# Side-chain recognition between a nanobody and ClpS

The target was the ATP-dependent Clp protease adaptor ClpS from Bacteroidota.

Target sequence: MQKNAGAINQRELPELASKSLDPSGTERQLILFNDEVNTFDFIIDSLIRVCSHTFEQAEQCTLIAHYKGKCVIKTGSDTEVQQCADALTRLKISVEVN

Starting nanobody (VHH), numbered sequentially along the chain, as is the target: ELQLVESGGGLVQAGGSLTVSCAASGFTSSIRAWGWSRQAPGKERELVAAIPSPGFAEYADTVKGRFTISRDNAKNTLYLQMNSLKPEDTAMYYCAAQERLPREIRDSSFDYWGQGTQVTVSG

Predicted starting complex, target first:
């Protein structure tokens, strides 16, 4: 069923945020998607700086996204995940918060 | 300054197995991706397998399911396990390395090459 269904196409009301009712828990996931525009090194460097990945972690996530289409790169509270998502989005890296 | 030395080649009967290896020395910390290419007499060199990172490997269609590439970063060594060998696998096998990680790895992607090790499959 589609998330965001219901009273809003506004987000993050308890009733309308059907995916998680614990914004401070570990329910949120940041997902990196494959893209054919950015170089691997740009994505890797961005994950290190923005998400505090080690080089190895960033490289693995980047390659997983490339070969498998997507990779969960961070879990945490809504605030932690969204801050990272916003920064990556400003760098034109394809991400989504679930 | 980066040097690559292959070893482990030899004569093997069809259906047999062989492991070739490649030791890197010099500025090995700069290696991002490794590969194995092969060249049979009178043919162009072709990429057989590439490994951009441990756990991520690519293979030519002619060797999928029979060959396994692996790397040991602590020892700066690359391996190619070759099973179910066929006479058409007879070739000089070359180790290759590069300092960049492109989205598509091709034979032309590599900047550093070893001298090769001969694999001959009889029968």

All structures and outcomes described here come from computed predictions, not from measurements of binding.

## CDR2 and CDR1 around target Glu59

The first mutant carried Ser53→Ala in the binder's CDR2 and was computed to be about neutral relative to the starting design. Ser53 had formed a hydrogen bond with Glu59, on a helix of the target. Alanine, which has no hydroxyl, rested against that glutamate instead, while the backbone of binder Pro54 gained a hydrogen bond to target Gln60. The new contacts may have made up for the lost one. The starting design was retained.

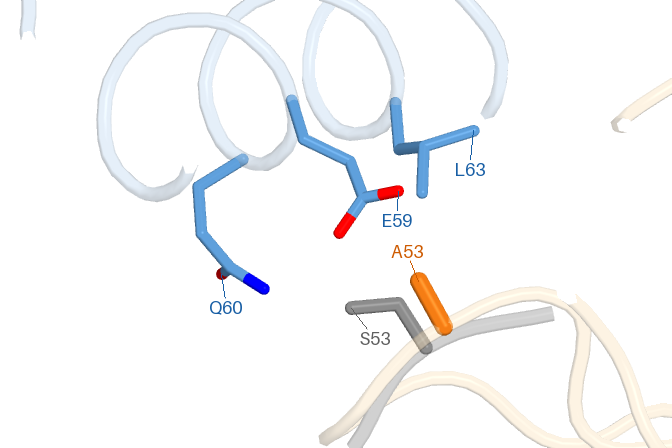
Ser53→Ala, with the old side chain in gray, the new one in orange, and target Glu59, Gln60 and Leu63 in blue. In every panel, a dashed line is a polar contact in that particular model; the text follows the consensus of the predictions, so the two can differ.

The CDR1 substitution Ala33→Ile was computed to be favorable. Neither residue made a steady contact with the target, so direct contacts did not explain the gain. The larger, branched side chain may have helped to support the binder's own loops. This mutant became the best design so far, and Ile33 was carried forward.

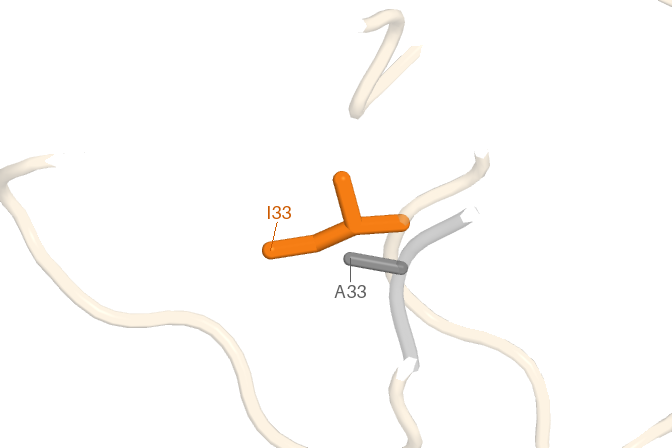
Ala33→Ile, with no target residue close enough to be drawn.

Combining Arg32→His in CDR1 with Leu101→Val in CDR3 was computed to be strongly unfavorable. In the best design so far, Arg32 formed salt bridges with target Asp41 and Glu59, and Leu101 lay against target Phe40 and Glu59. The mutant could not be placed reliably on the target. Histidine is shorter than arginine and mostly uncharged at neutral pH, and valine has less reach than leucine, so either change could have been responsible. Neither was kept.

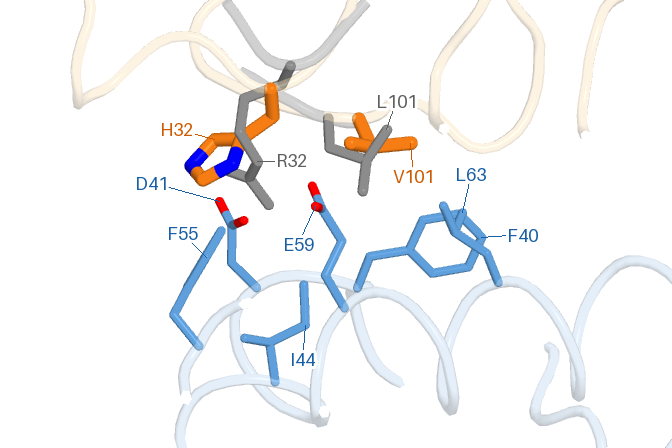
Arg32→His and Leu101→Val, with target Phe40, Asp41, Ile44, Phe55, Glu59 and Leu63.

## Target Tyr67 and the acidic loop

For Glu58→Val in CDR2, the computed effect was strongly unfavorable. Glu58 had both hydrogen-bonded to target Tyr67 and packed against it, whereas the mutant had no dependable binding geometry. A carboxylate can accept a hydrogen bond from a tyrosine hydroxyl, and the short, nonpolar valine probably offered no replacement for that interaction.

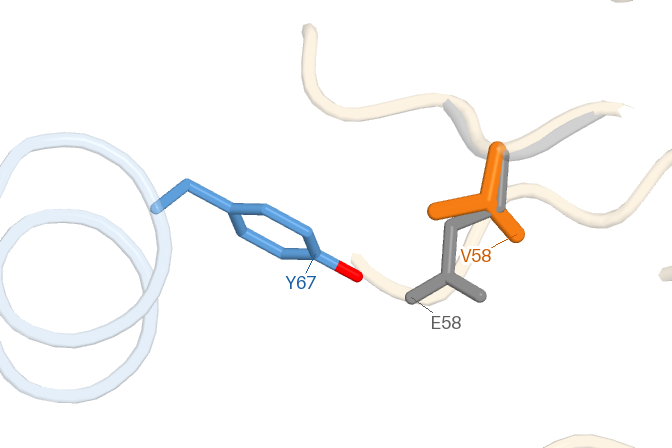
Glu58→Val beside target Tyr67, with the mutant laid onto the earlier design's pose.

The mutant bearing Phe56→Gln in CDR2 and Arg103→Tyr in CDR3 was computed to be highly unfavorable. Phe56 had covered a helical patch formed by target Leu63, Ile64, Tyr67 and Lys68. Arg103 had hydrogen-bonded to the backbone of Asp35 and Asn38 in an acidic target loop, formed a salt bridge with target Glu36, and packed against both Glu36 and Phe40.

The position of this mutant on the target was uncertain. Glutamine put a polar amide in place of a nonpolar ring, and tyrosine removed a positive charge along with several hydrogen-bond donors. Both losses were plausible causes, but their shares could not be separated, and the pair was dropped.

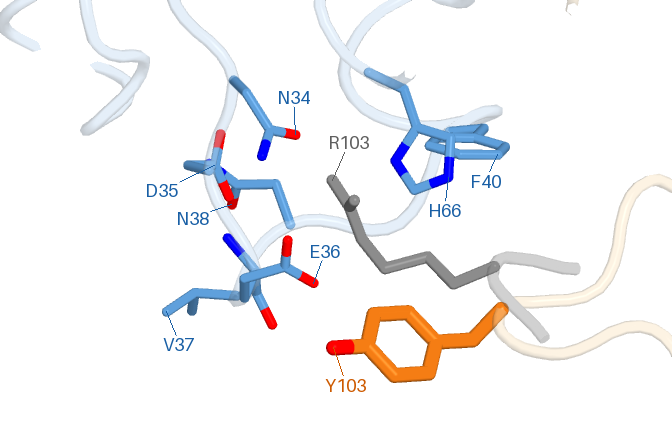
Arg103→Tyr near target Asn34 to Asn38, Phe40 and His66, with the mutant laid onto the earlier design's pose.

## The helical face from Phe40 to Tyr67

Together, Arg32→Lys and Ser53→Ile were computed to be strongly unfavorable. In the best design so far, Arg32 bridged target Asp41 and Glu59, and the hydrogen bond from Ser53 now went to target Gln60. No trustworthy complex emerged for the mutant. Lysine preserves the charge but lacks the broad guanidinium group that helps arginine engage two carboxylates, while isoleucine adds bulk and removes a hydroxyl. Because the two came together, this mutant did not establish whether lysine alone would be tolerated.

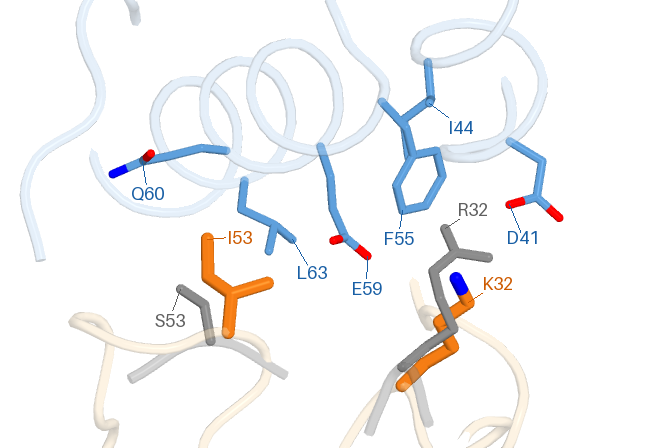
Arg32→Lys and Ser53→Ile, with target Asp41, Ile44, Phe55, Glu59, Gln60 and Leu63.

The binder substitution Glu58→Asp was computed to be unfavorable. Where glutamate had hydrogen-bonded to and leaned on target Tyr67, aspartate made no lasting contact with the target. Elsewhere, binder Phe56 gained a contact with target Gln60, and binder Leu101 lost its contact with target Glu59. Aspartate has the same charge as glutamate but is one methylene shorter, which suggested that reach mattered here. The penalty was smaller than with valine, but Glu58 stayed.

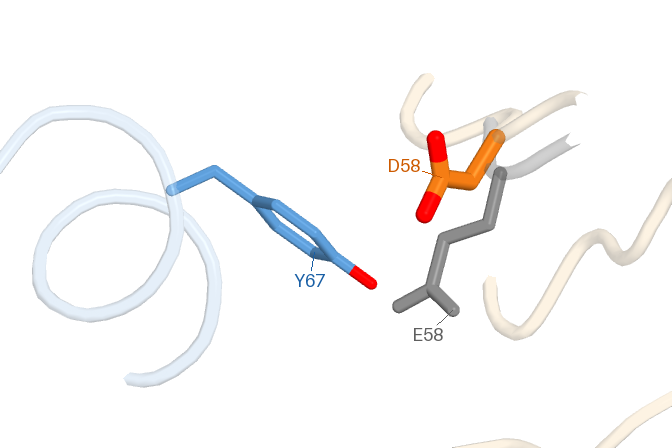
Glu58→Asp beside target Tyr67.

In CDR3, Leu101→Phe was computed to be highly unfavorable. Leucine had fitted against target Phe40 and Glu59, but with phenylalanine the binder found no well-defined position. Both side chains are hydrophobic, so the difficulty probably lay in size or shape. A nearby aromatic residue on the target does not guarantee room for a second rigid ring.

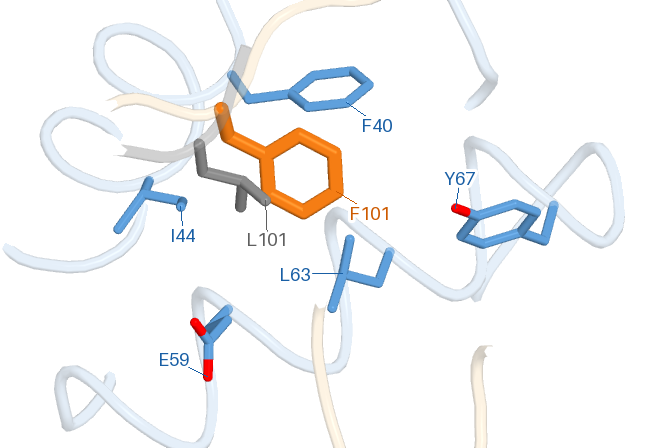
Leu101→Phe, with target Phe40, Ile44, Glu59, Leu63 and Tyr67.

## CDR3, the acidic loop and the hydrophobic patch

The mutant combining Trp34→Tyr in CDR1 with Glu104→Arg in CDR3 was computed to be favorable. Position 34 had no steady target contact with either aromatic residue. Glu104 had none either, and Arg104 only grazed target Glu36. Exchanging a negative charge for a positive one near an acidic loop may have improved the electrostatic match, or tyrosine may have suited the binder's internal packing. Neither substitution could be credited alone. Both joined Ile33 in the best design so far.

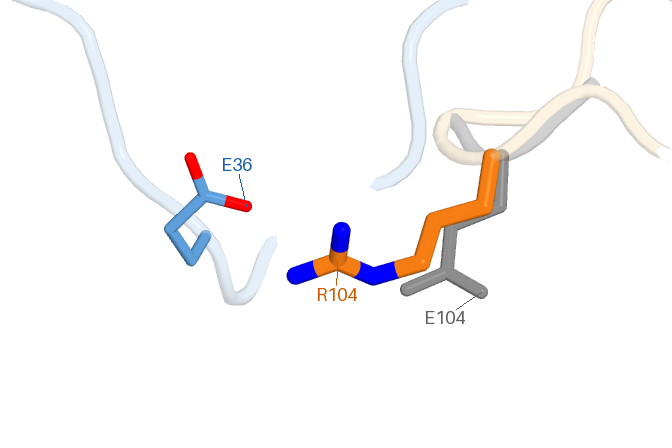
Glu104→Arg beside target Glu36.

Pairing Phe56→Leu in CDR2 with Pro102→Ala in CDR3 gave a strongly unfavorable computed result. Phe56 had rested on target Leu63, Ile64 and Tyr67, while Pro102 had only brushed target Phe40. The modelled complex of the mutant was too uncertain for new contacts to be assigned. Leucine may have covered the patch less well than a flat ring, and the loss of proline may have loosened CDR3. Both original residues were retained.

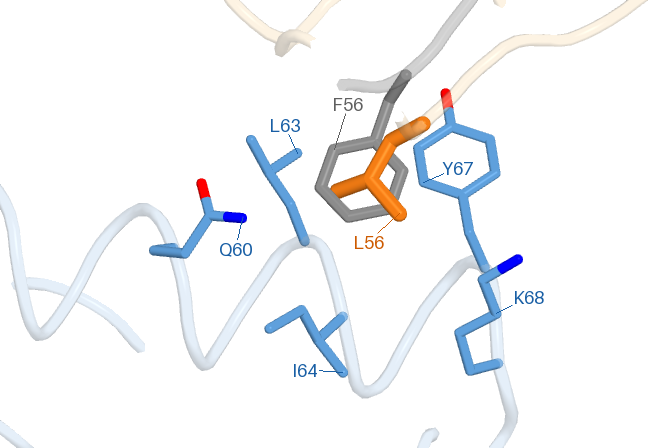
Phe56→Leu, with target Gln60, Leu63, Ile64, Tyr67 and Lys68.

On its own, Arg103→Asn was computed to be strongly unfavorable. In the best design so far, Arg103 hydrogen-bonded to the backbone of target Asp35 and Asn38 and lay against Glu36 and Phe40, with Asp35 now its salt-bridge partner. The asparagine mutant lacked a reliable binding mode. Although an amide can donate hydrogen bonds, this short, neutral side chain probably could not reach the same backbone groups, and it could not form a salt bridge.

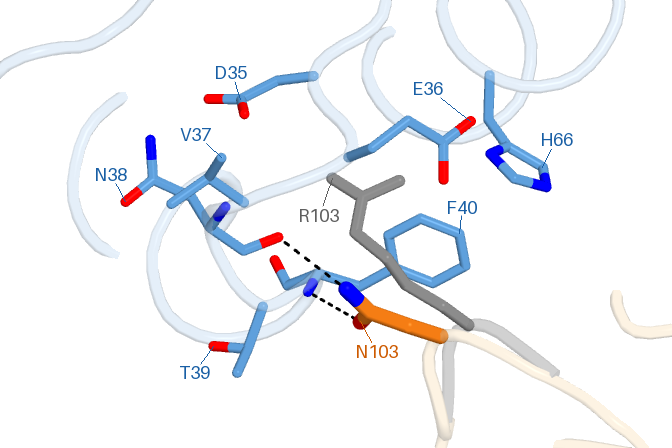
Arg103→Asn, with target Asp35 to Phe40 and His66.

The CDR3 substitution Gln98→Met was computed to be favorable. Neither glutamine nor methionine engaged the target consistently, so the contacts left this result unexplained. One possibility was that the less polar methionine packed better at the base of CDR3 and steadied the loop. Met98 was carried forward with Ile33, Tyr34 and Arg104 in the new best design so far.

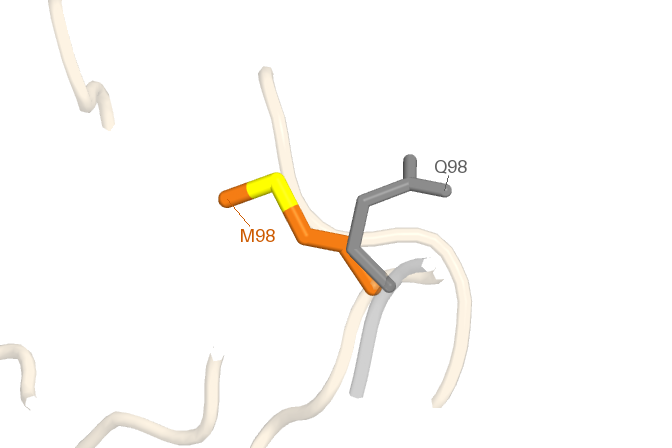
Gln98→Met, with no target residue near enough to be shown.

## The target's Asp41 and Glu59 pair

In CDR1, Arg32→Met was computed to be highly unfavorable. Arg32 had still held its salt bridges to target Asp41 and Glu59, and without it the binder could not be positioned with confidence. Methionine is long and flexible but uncharged, so the result suggested that length alone was not enough beside these two carboxylates.

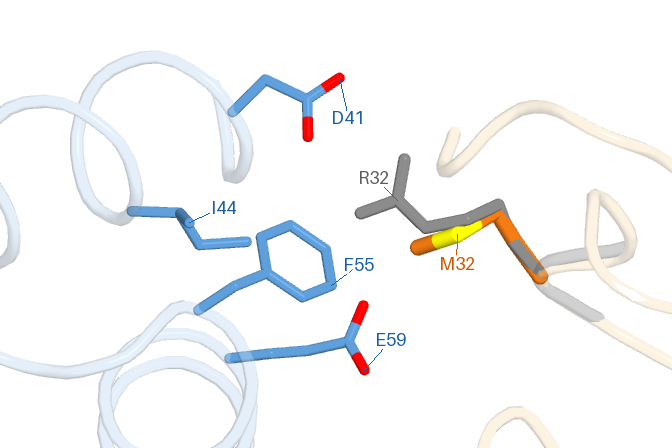
Arg32→Met near target Asp41, Ile44, Phe55 and Glu59, with the mutant laid onto the earlier design's pose.

At the same position, Arg32→Asn had a strongly unfavorable computed effect. The doubly salt-bridged arrangement gave way to a complex of uncertain geometry. Asparagine offered polarity without arginine's charge or reach, and this apparently could not satisfy the acidic pair either. Arg32 remained in place.

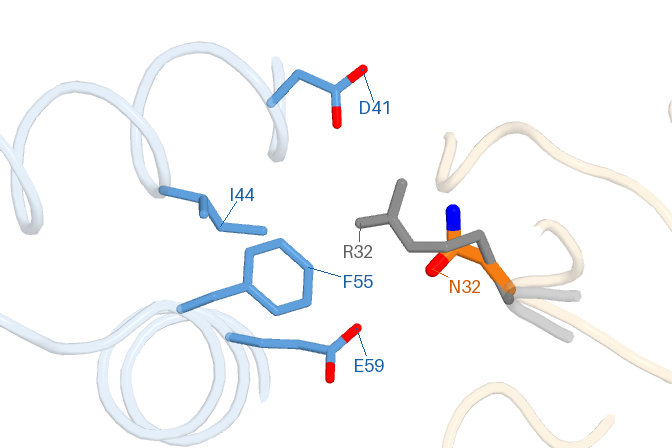
Arg32→Asn, with target Asp41, Ile44, Phe55 and Glu59.

## Nonpolar surfaces at target Leu63 and Phe40

The CDR2 mutant Phe56→Val was computed to be strongly unfavorable. The phenyl ring had spanned target Leu63, Ile64 and Tyr67, whereas the valine mutant had no convincing placement. Unlike the earlier glutamine and leucine mutants, this one changed position 56 alone. It suggested that hydrophobic character was insufficient, and that the patch called for a side chain broad enough to cover several residues at once.

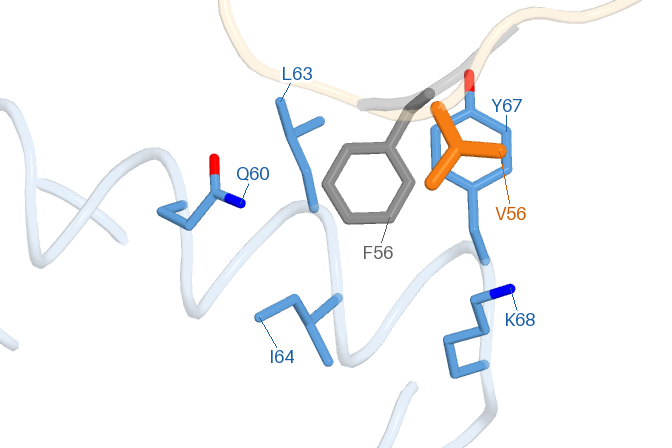
Phe56→Val near target Gln60, Leu63, Ile64, Tyr67 and Lys68, with the mutant laid onto the earlier design's pose.

Introducing Pro102→Val and Arg104→Val into CDR3 was computed to be highly unfavorable. Val102 skimmed target Phe40 just as proline had, and position 104 had no steady target contact in either the best design so far or the mutant. The contacts therefore did not account for the penalty. Loss of proline's backbone restraint, or of a positive charge near the acidic loop, might have contributed. Neither valine was kept.

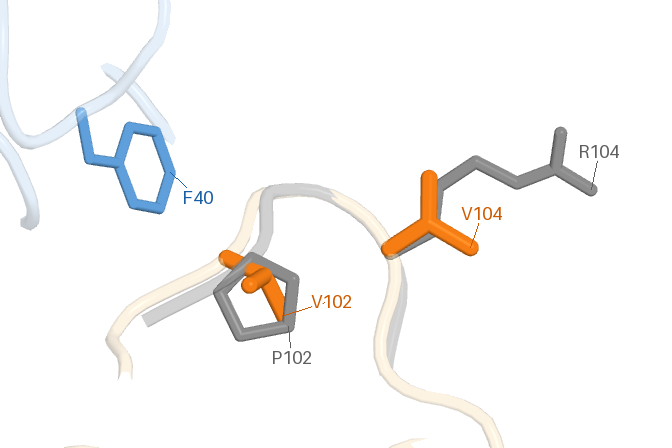
Pro102→Val and Arg104→Val, with target Phe40.

## The two acidic sites

For Arg103→Leu in CDR3, the computed outcome was strongly unfavorable. In the best design so far, Arg103 hydrogen-bonded to target Asn34 as well as to the backbone of Asp35 and Asn38, formed a salt bridge with Asp35, and packed against Glu36 and Phe40. The mutant had no reliable orientation on the target. Leucine could in principle supply nonpolar packing, but none of the polar interactions. Taken with the asparagine mutant, this pointed to a need for charge, reach and hydrogen-bond donors in one side chain.

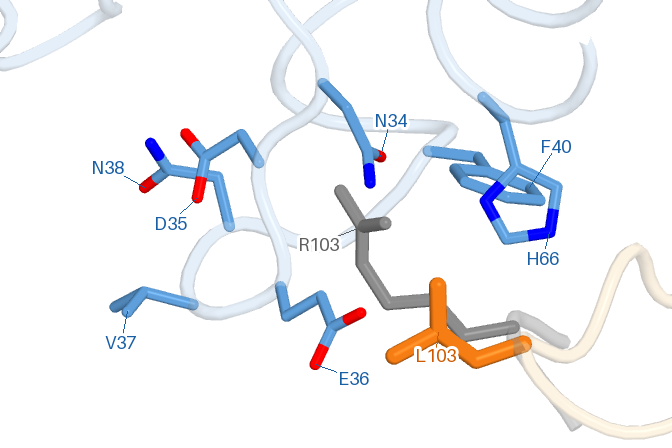
Arg103→Leu, with target Asn34 to Asn38, Phe40 and His66.

The CDR1 substitution Arg32→Ser was computed to be strongly unfavorable. The salt bridges to target Asp41 and Glu59 disappeared, and serine made no persistent target contact in their place. As with methionine and asparagine, the likely cause was the loss of a positive group able to reach both acids. The substitution was not kept.

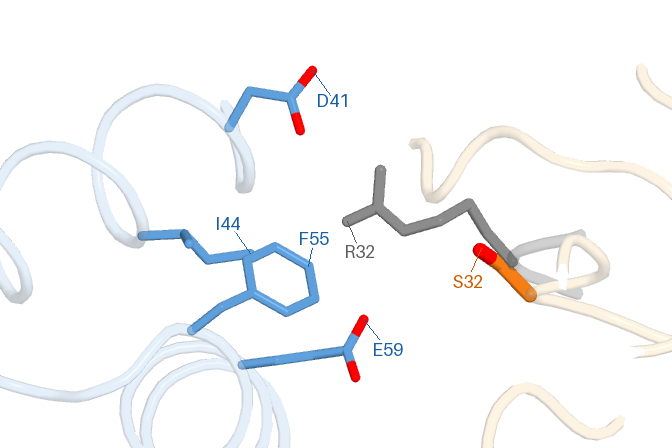
Arg32→Ser, with target Asp41, Ile44, Phe55 and Glu59.

## The interface as a whole

The best design overall differed from the start by Ala33→Ile, Trp34→Tyr, Gln98→Met and Glu104→Arg. It was computed to be far more favorable than the starting design, and its interface was predicted with moderate confidence.

Final sequence: ELQLVESGGGLVQAGGSLTVSCAASGFTSSIRIYGWSRQAPGKERELVAAIPSPGFAEYADTVKGRFTISRDNAKNTLYLQMNSLKPEDTAMYYCAAMERLPRRIRDSSFDYWGQGTQVTVSG

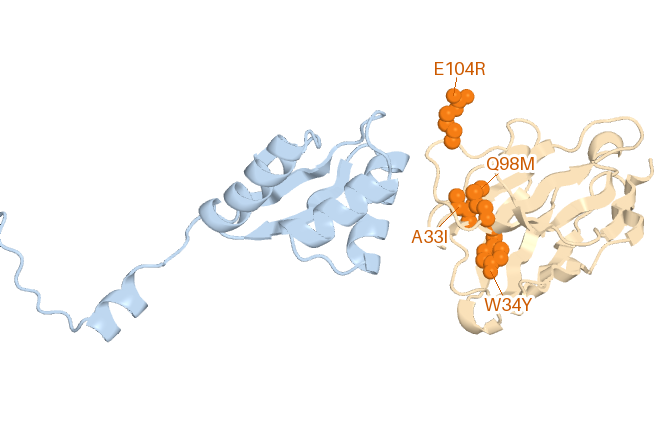
The whole final complex, with the target in pale blue, the binder in pale orange, and the side chains that differ from the start as orange spheres.

The predictions favored a binder that met each of the target's two acidic sites with an arginine. Binder Arg32 paired with target Asp41 and Glu59, while binder Arg103 engaged the loop from Asn34 to Asn38 and lay against Phe40. On the target's helices, they favored a broad aromatic ring at binder position 56 over Leu63, Ile64 and Tyr67, a glutamate at 58 long enough to hydrogen-bond to Tyr67, and a leucine at 101 against Phe40. Binder Pro52 added packing against target Tyr67, and binder Ser53 hydrogen-bonded to target Gln60, although alanine had served about as well at 53 in the starting design.

Around these contacts, the predictions favored Ile33, Met98 and the pair of Tyr34 and Arg104, all with little or no direct contact with the target. They disfavored neutral replacements for Arg32 or Arg103, a small side chain at 56, a shorter one at 58 whether acidic or nonpolar, a phenyl ring at 101, and the joint replacement of Pro102 and Arg104 by valine.